Our target is DEF06_01365, a UPF0102 family protein from Eubacteriales, and the sequence here may be one domain of it. The site spans one face of a helix and the neighbouring strands and loops.

Target sequence: MTADGRFETGRRGEAAASERYLRDGYEILERNWRWRRTGEIDLVAYHRARGILVICEVKTRRAEPLARPCEAVNFKKRRRLRTLAQIYLLQSGFQNTADVRFDVAEAILEDDGEITLHLIEDAF

We begin with an 81-residue minibinder, three helices followed by a long tail.

Starting design: SLEENEEFRELREEFREAFREADERDDDRALQRFIRVARRLLRELRRLSREDPEEFIRLARRLFRRAAGNNNSPRDYFWNQ

Folding the sequences together gives this model.
Amino acid sequence: MTADGRFETGRRGEAAASERYLRDGYEILERNWRWRRTGEIDLVAYHRARGILVICEVKTRRAEPLARPCEAVNFKKRRRLRTLAQIYLLQSGFQNTADVRFDVAEAILEDDGEITLHLIEDAF
Amino acid sequence: SLEENEEFRELREEFREAFREADERDDDRALQRFIRVARRLLRELRRLSREDPEEFIRLARRLFRRAAGNNNSPRDYFWNQ
Repeated sequence: MTADGRFETGRRGEAAASERYLRDGYEILERNWRWRRTGEIDLVAYHRARGILVICEVKTRRAEPLARPCEAVNFKKRRRLRTLAQIYLLQSGFQNTADVRFDVAEAILEDDGEITLHLIEDAF
Repeated sequence: SLEENEEFRELREEFREAFREADERDDDRALQRFIRVARRLLRELRRLSREDPEEFIRLARRLFRRAAGNNNSPRDYFWNQ
């Protein structure tokens, strides 16, 4: 059914990303928003004062001795996320052009159990 | 009334068809057609409801509910903006 370690690690990564956006003045509008069978958006955040809607993909992994670059979101996933964002905005009632920003949050689970979060704003 | 407007009825039927195709096929072309049709419908609905913004919101919410159901309704955060 589930691999407890990967499921819990994923949940912690998403929580860390959410807390980062909250500290930065965003509100969290959605977590794991799914549309039919098309796909899922990990986080939707909104900065009311700046008028910025963020679609965030959260990538969680364990720390490793050999440093690795964060994996890019491939072209197919980028296209799917852009489509899901358009559907989200239509169904949530958004009628005006918003500044929509696509972020990637890399959440690294350290050996001591802490999460190090690297937020890449406007990643694609 | 707006519901008796023939151009709106035709667009509403196109919206329902586009949603069904997108839901059944789950491919980029069908999804983009749905998005285009939905945008046209909302623009026309807003134009026809310009004097009654509360009616626009009510009808738009109803259109999405009837097409998609309540299975994955996002928050209604932006309807009043």

The structures and binding effects you'll hear about all come from computer prediction, not laboratory measurement. Each step mutates the working design, the best binder so far, and is compared with it.

We start with L42H in the binder's second helix, where the leucine only grazes target Leu90. The result is a far poorer predicted binder, with no reliable placement on the target. So light a contact hardly explains that, though a polar ring may sit badly beside Leu90 or disturb the binder's fold.

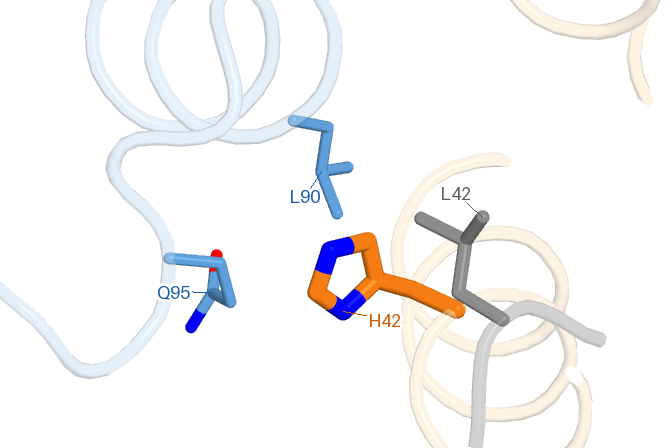
L42H near target Leu90 and Gln95, with the old side chain gray, the new one orange and target residues blue. These views use one predicted model apiece and draw its polar contacts as dashes; the discussion ignores those that don't recur across predictions.

Next come D23Y, F78T and W79H. Binder Asp23, in the first helix, forms a salt bridge with target Arg36. In the tail, Phe78 nestles among target Leu29, Tyr46, Leu53 and Phe94, while Trp79 lies along target Gln91 to Gly93. This variant is a far poorer predicted binder, and its position is uncertain. Losing a charge pair and shrinking the aromatic side chains could each contribute.

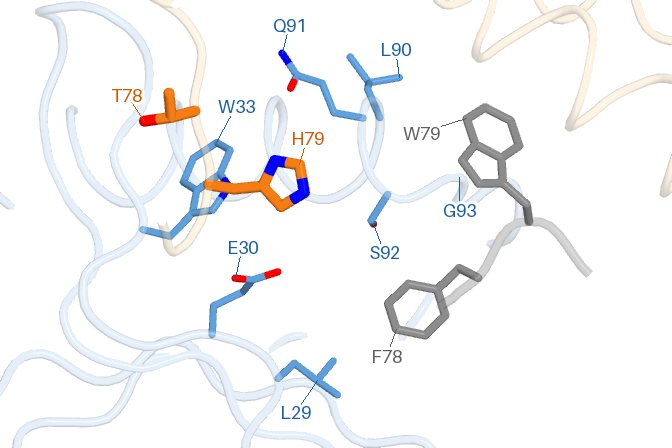
W79H and F78T, overlaid on the earlier pose, near target Leu29, Trp33 and Gln91 to Gly93.

Now take E24R, I35Q and R39H. Binder Glu24 brushes target Arg37. On the second helix, Ile35 rests against target Gln86, Ile87 and Leu90, and Arg39 hydrogen-bonds to Gln86 and leans on Leu90. We get a much poorer predicted binder with no dependable pose. Polar glutamine on a greasy patch is one suspect among the mutations.

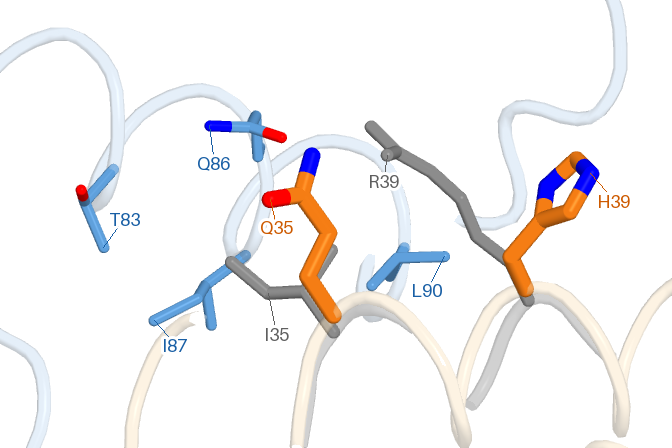
I35Q and R39H, overlaid on the earlier pose, facing target Thr83, Gln86, Ile87 and Leu90.

The following step is R39N alone, changing that same arginine over target Gln86 and Leu90. It makes a poorer predicted binder. Asparagine scarcely reaches Leu90 and loses the bond to Gln86, although binder Gln32 picks one up. Arginine's length probably helps, since its hydrocarbon stem can cover a leucine.

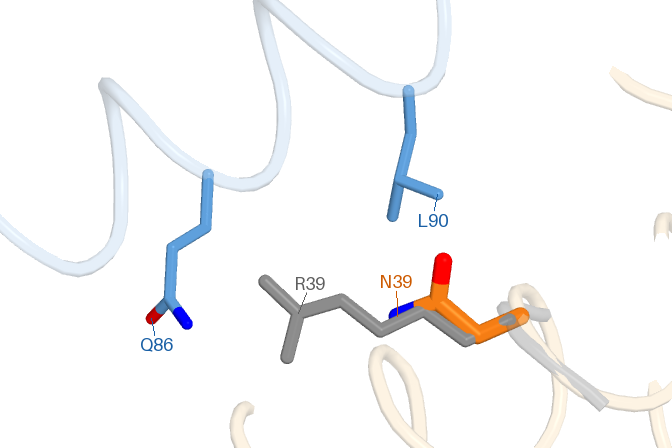
R39N beside target Gln86 and Leu90.

R12K changes a first-helix residue with no lasting target contact. As a predicted binder, it is about the same. Lysine also stays clear of the target and preserves the charge, which probably explains the indifference. We keep the arginine.

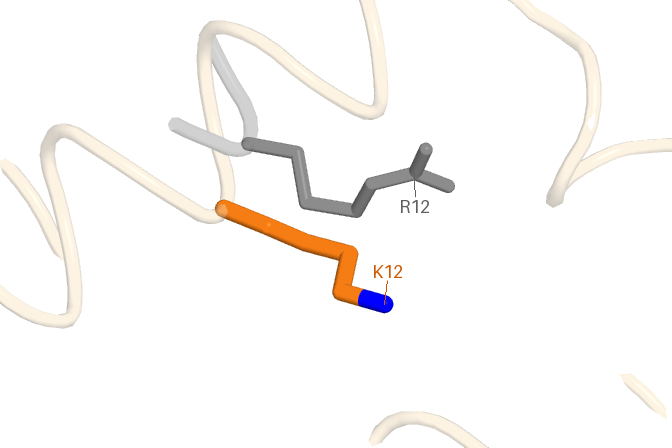
R12K, with no target residue close enough to draw.

Then we have L31I, F56V and Y77E. Binder Leu31, on the second helix, touches target Trp35, Thr38 and Thr83, while Phe56, on the third, is off the interface. Tyr77 in the tail lies against target Glu27, Leu29, Tyr46 and Arg48. The combination is a poorer predicted binder. Isoleucine retains only Thr38, glutamate finds no steady partner, and valine stays away from the target. Thinner packing is a plausible cause, though we can't single out a mutation.

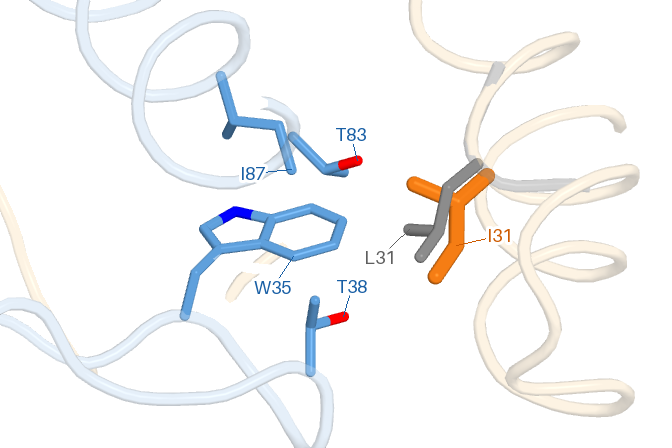
L31I among target Trp35, Thr38, Thr83 and Ile87.

Consider A68H, in the third helix, where the alanine's backbone hydrogen-bonds to target Arg36. It is neither a better nor a poorer predicted binder to any clear degree. Histidine reaches target Trp33 and Trp35 and hydrogen-bonds to Gln91, but the Arg36 bond disappears, so gain and loss may cancel. The working design stands.

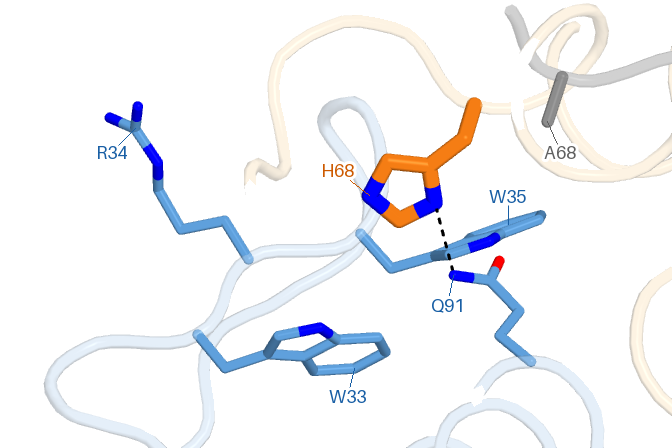
A68H near target Trp33, Arg34, Trp35 and Gln91.

Now D26G, N71E and D76F. Binder Asp26, in the loop after the first helix, hydrogen-bonds to target Thr38, while Asn71 and Asp76 in the tail have no steady partners. Together they give a better predicted binder, and all three enter the working design. Glu71 forms a salt bridge with target Arg36, and the backbones of Gly26 and Phe76 bond to target Arg80 and Gln91, respectively. Binder Ala22 also meets Trp35, and Leu31 meets Arg80. Glycine may let the loop settle closer, and glutamate suits a basic patch, but we can't divide the credit.

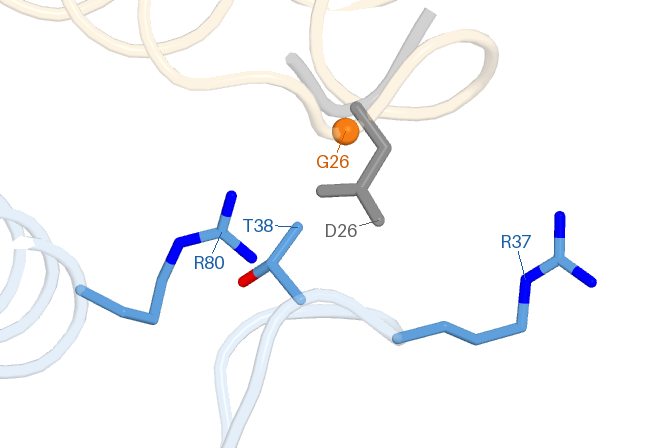
D26G near target Arg37, Thr38 and Arg80.

From there we try F19L, L42F and W79H. Binder Phe19, in the first helix, sits on target Trp35 and Arg36, Leu42 skims Leu90, and Trp79 now rests on Gly93. What emerges is a poorer predicted binder. Leu19 keeps the same partners and Phe42 packs against Leu90, yet His79 makes only glancing contact and binder Ala22 leaves Trp35. Smaller side chains at 19 and 79 may cost more than the new packing returns.

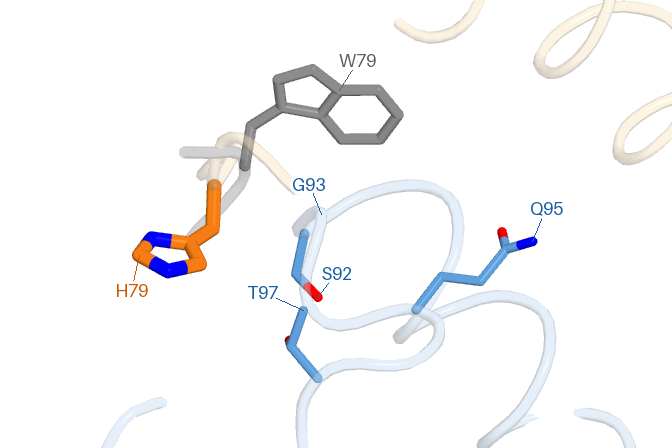
W79H near target Ser92, Gly93, Gln95 and Thr97.

Next are G26D, V37I and W79Y. Binder Gly26 has its backbone bond to target Arg80, Val37 has no steady target contact, and Trp79 covers Gly93. This is a far poorer predicted binder. Asp26 does form a salt bridge with Arg80, but binder Leu31 loses Trp35 and Arg80, and Ala22 loses Trp35. Tyr79 hardly meets the target, and Ile37 stays off it. An added charge pair, it seems, needn't compensate for lost packing.

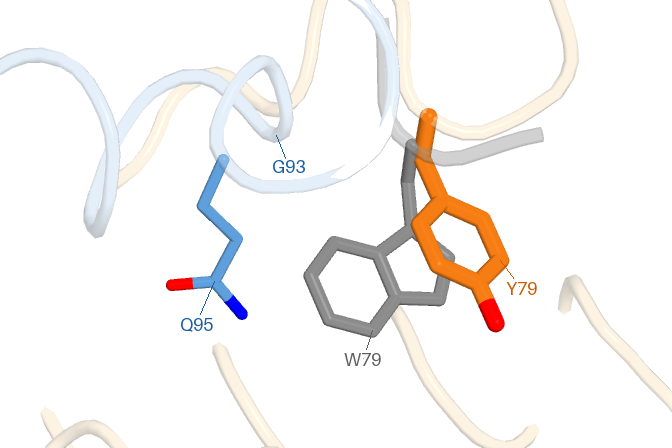
W79Y near target Gly93 and Gln95.

We turn to L31V, I35V and N72Q. Binder Leu31 spans target Trp35, Thr38, Arg80 and Thr83, and Ile35 meets Gln86, Ile87 and Leu90. Asn72 in the tail touches target Trp35 and bonds to the backbone of Arg34 and Arg36. Conservative as they look, these yield a much poorer predicted binder that can't be placed with confidence. Shortening neighbouring side chains might hollow out the interface, and glutamine might misalign the backbone bonds.

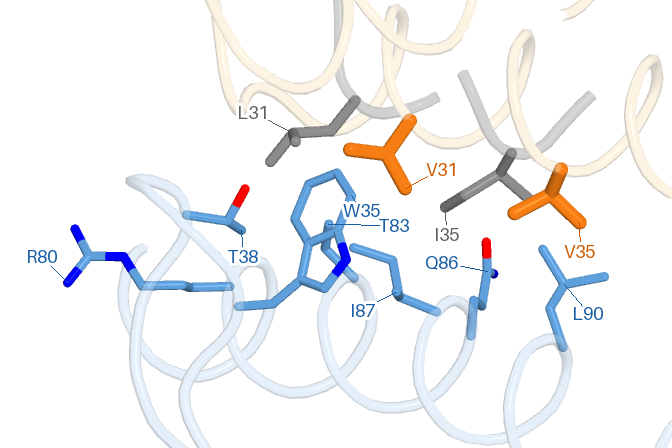
L31V and I35V facing target Trp35, Thr38, Arg80, Thr83, Ile87 and Leu90.

D23Q changes just the binder aspartate paired with target Arg36. The variant is a poorer predicted binder. Glutamine lies against Trp35 instead, and binder Phe19 and Ala68 also lose hold of Arg36. The negative charge likely positions that arginine for its other partners.

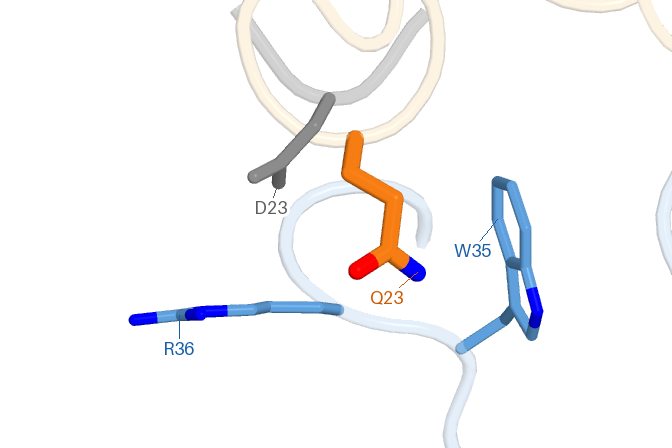
D23Q beside target Trp35 and Arg36.

Now A68H returns in the current working design, where the alanine again bonds through its backbone to target Arg36. Here it is a better predicted binder, and we carry it forward. Histidine packs against target Trp35 and hydrogen-bonds to Gln91 while keeping the Arg36 bond. Binder Glu71 gains a salt bridge with target Arg37, although Asn72 gives up some contacts. The mutations adopted since we first tried it apparently let the ring add contacts without that earlier trade.

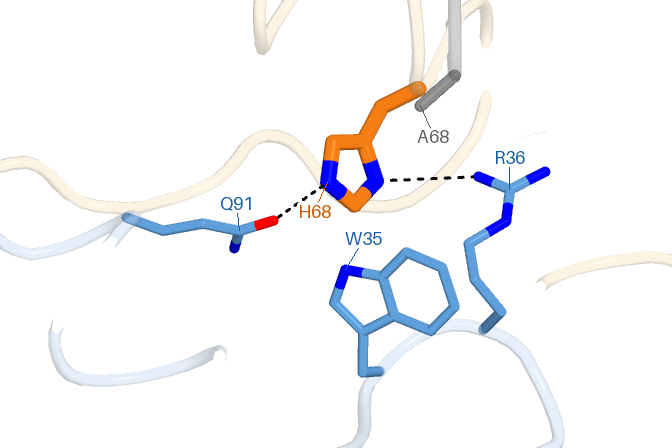
A68H among target Trp35, Arg36 and Gln91.

Then come D23N, L31F and E71Q. Binder Asp23 pairs with target Arg36, Glu71 pairs with Arg36 and Arg37, and Leu31 fits between Trp35 and the target helix. We are left with a far poorer predicted binder and no trustworthy pose. Neutral amides can't form those salt bridges, and phenylalanine may crowd the leucine's space. Either could be responsible.

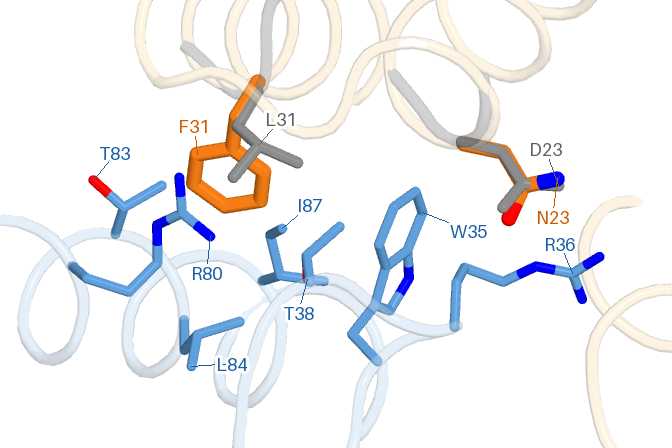
L31F and D23N, overlaid on the earlier pose, near target Trp35, Arg36, Thr38, Arg80 and Thr83.

H68V replaces the histidine that touches target Trp35, Arg36 and Gln91. That gives a poorer predicted binder. Valine keeps only the backbone bond to Arg36, and binder Glu71 loses its salt bridges. Like alanine, it probably lacks the reach and polarity to link Trp35 with Gln91.

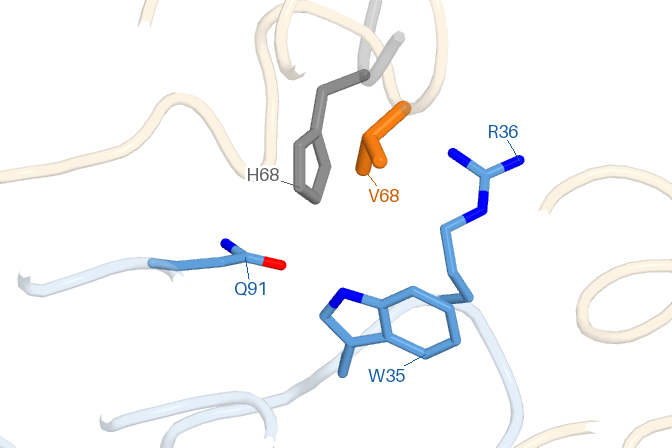
H68V near target Trp35, Arg36 and Gln91.

Now take I35V, V37A and N70D. Binder Ile35 rests on target Gln86, Ile87 and Leu90, while Val37 and Asn70 have no steady target partners. The variant is a comparable predicted binder, so the working design stays. Valine keeps the same partners, and Ala37 and Asp70 remain off the interface. Binder Gln32 replaces Arg39 in bonding to Gln86, and Glu71 loses Arg37. A smaller hydrophobe seems acceptable at 35, at least with Leu31 intact.

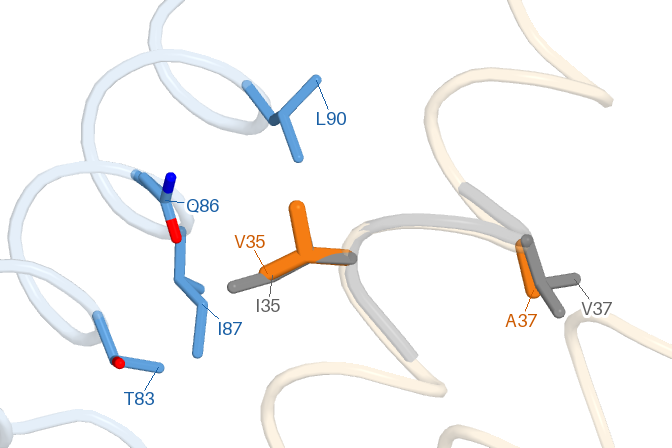
I35V and V37A, with target Thr83, Gln86, Ile87 and Leu90.

The best design overall therefore carries D26G, A68H, N71E and D76F. It is a far better predicted binder than the starting design, with a confidently modelled interface.

Final design: SLEENEEFRELREEFREAFREADERGDDRALQRFIRVARRLLRELRRLSREDPEEFIRLARRLFRRAHGNENSPRFYFWNQ

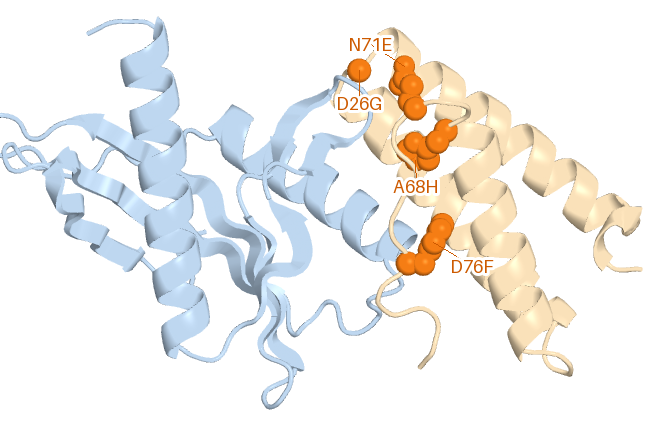
The final complex, with the target pale blue, the binder pale orange and side chains that differ from the start as orange spheres.

So what does this target want? The predictions favor acidic side chains at binder positions 23 and 71, facing target Arg36 and Arg37. They favor histidine at 68, linking target Trp35 to Gln91 once the surrounding mutations are in place. Along the target helix, the preferred set is leucine at 31, isoleucine or valine at 35, and a long arginine at 39.

The evidence elsewhere comes from combined mutations, so hold it more loosely. It supports glycine at 26, Phe19 against target Trp35, and an aromatic tail, with Tyr77 on target Leu29, Phe78 in the hydrophobic patch beside it, and Trp79 over target Gln91 to Gly93.

The predictions argue against neutralizing the acids, shortening Arg39, putting histidine at 42 or valine at 68, and, less certainly, reshaping Leu31 or shrinking the aromatics. They favor matching the target's arginines with negative charge while keeping the nearby packing intact.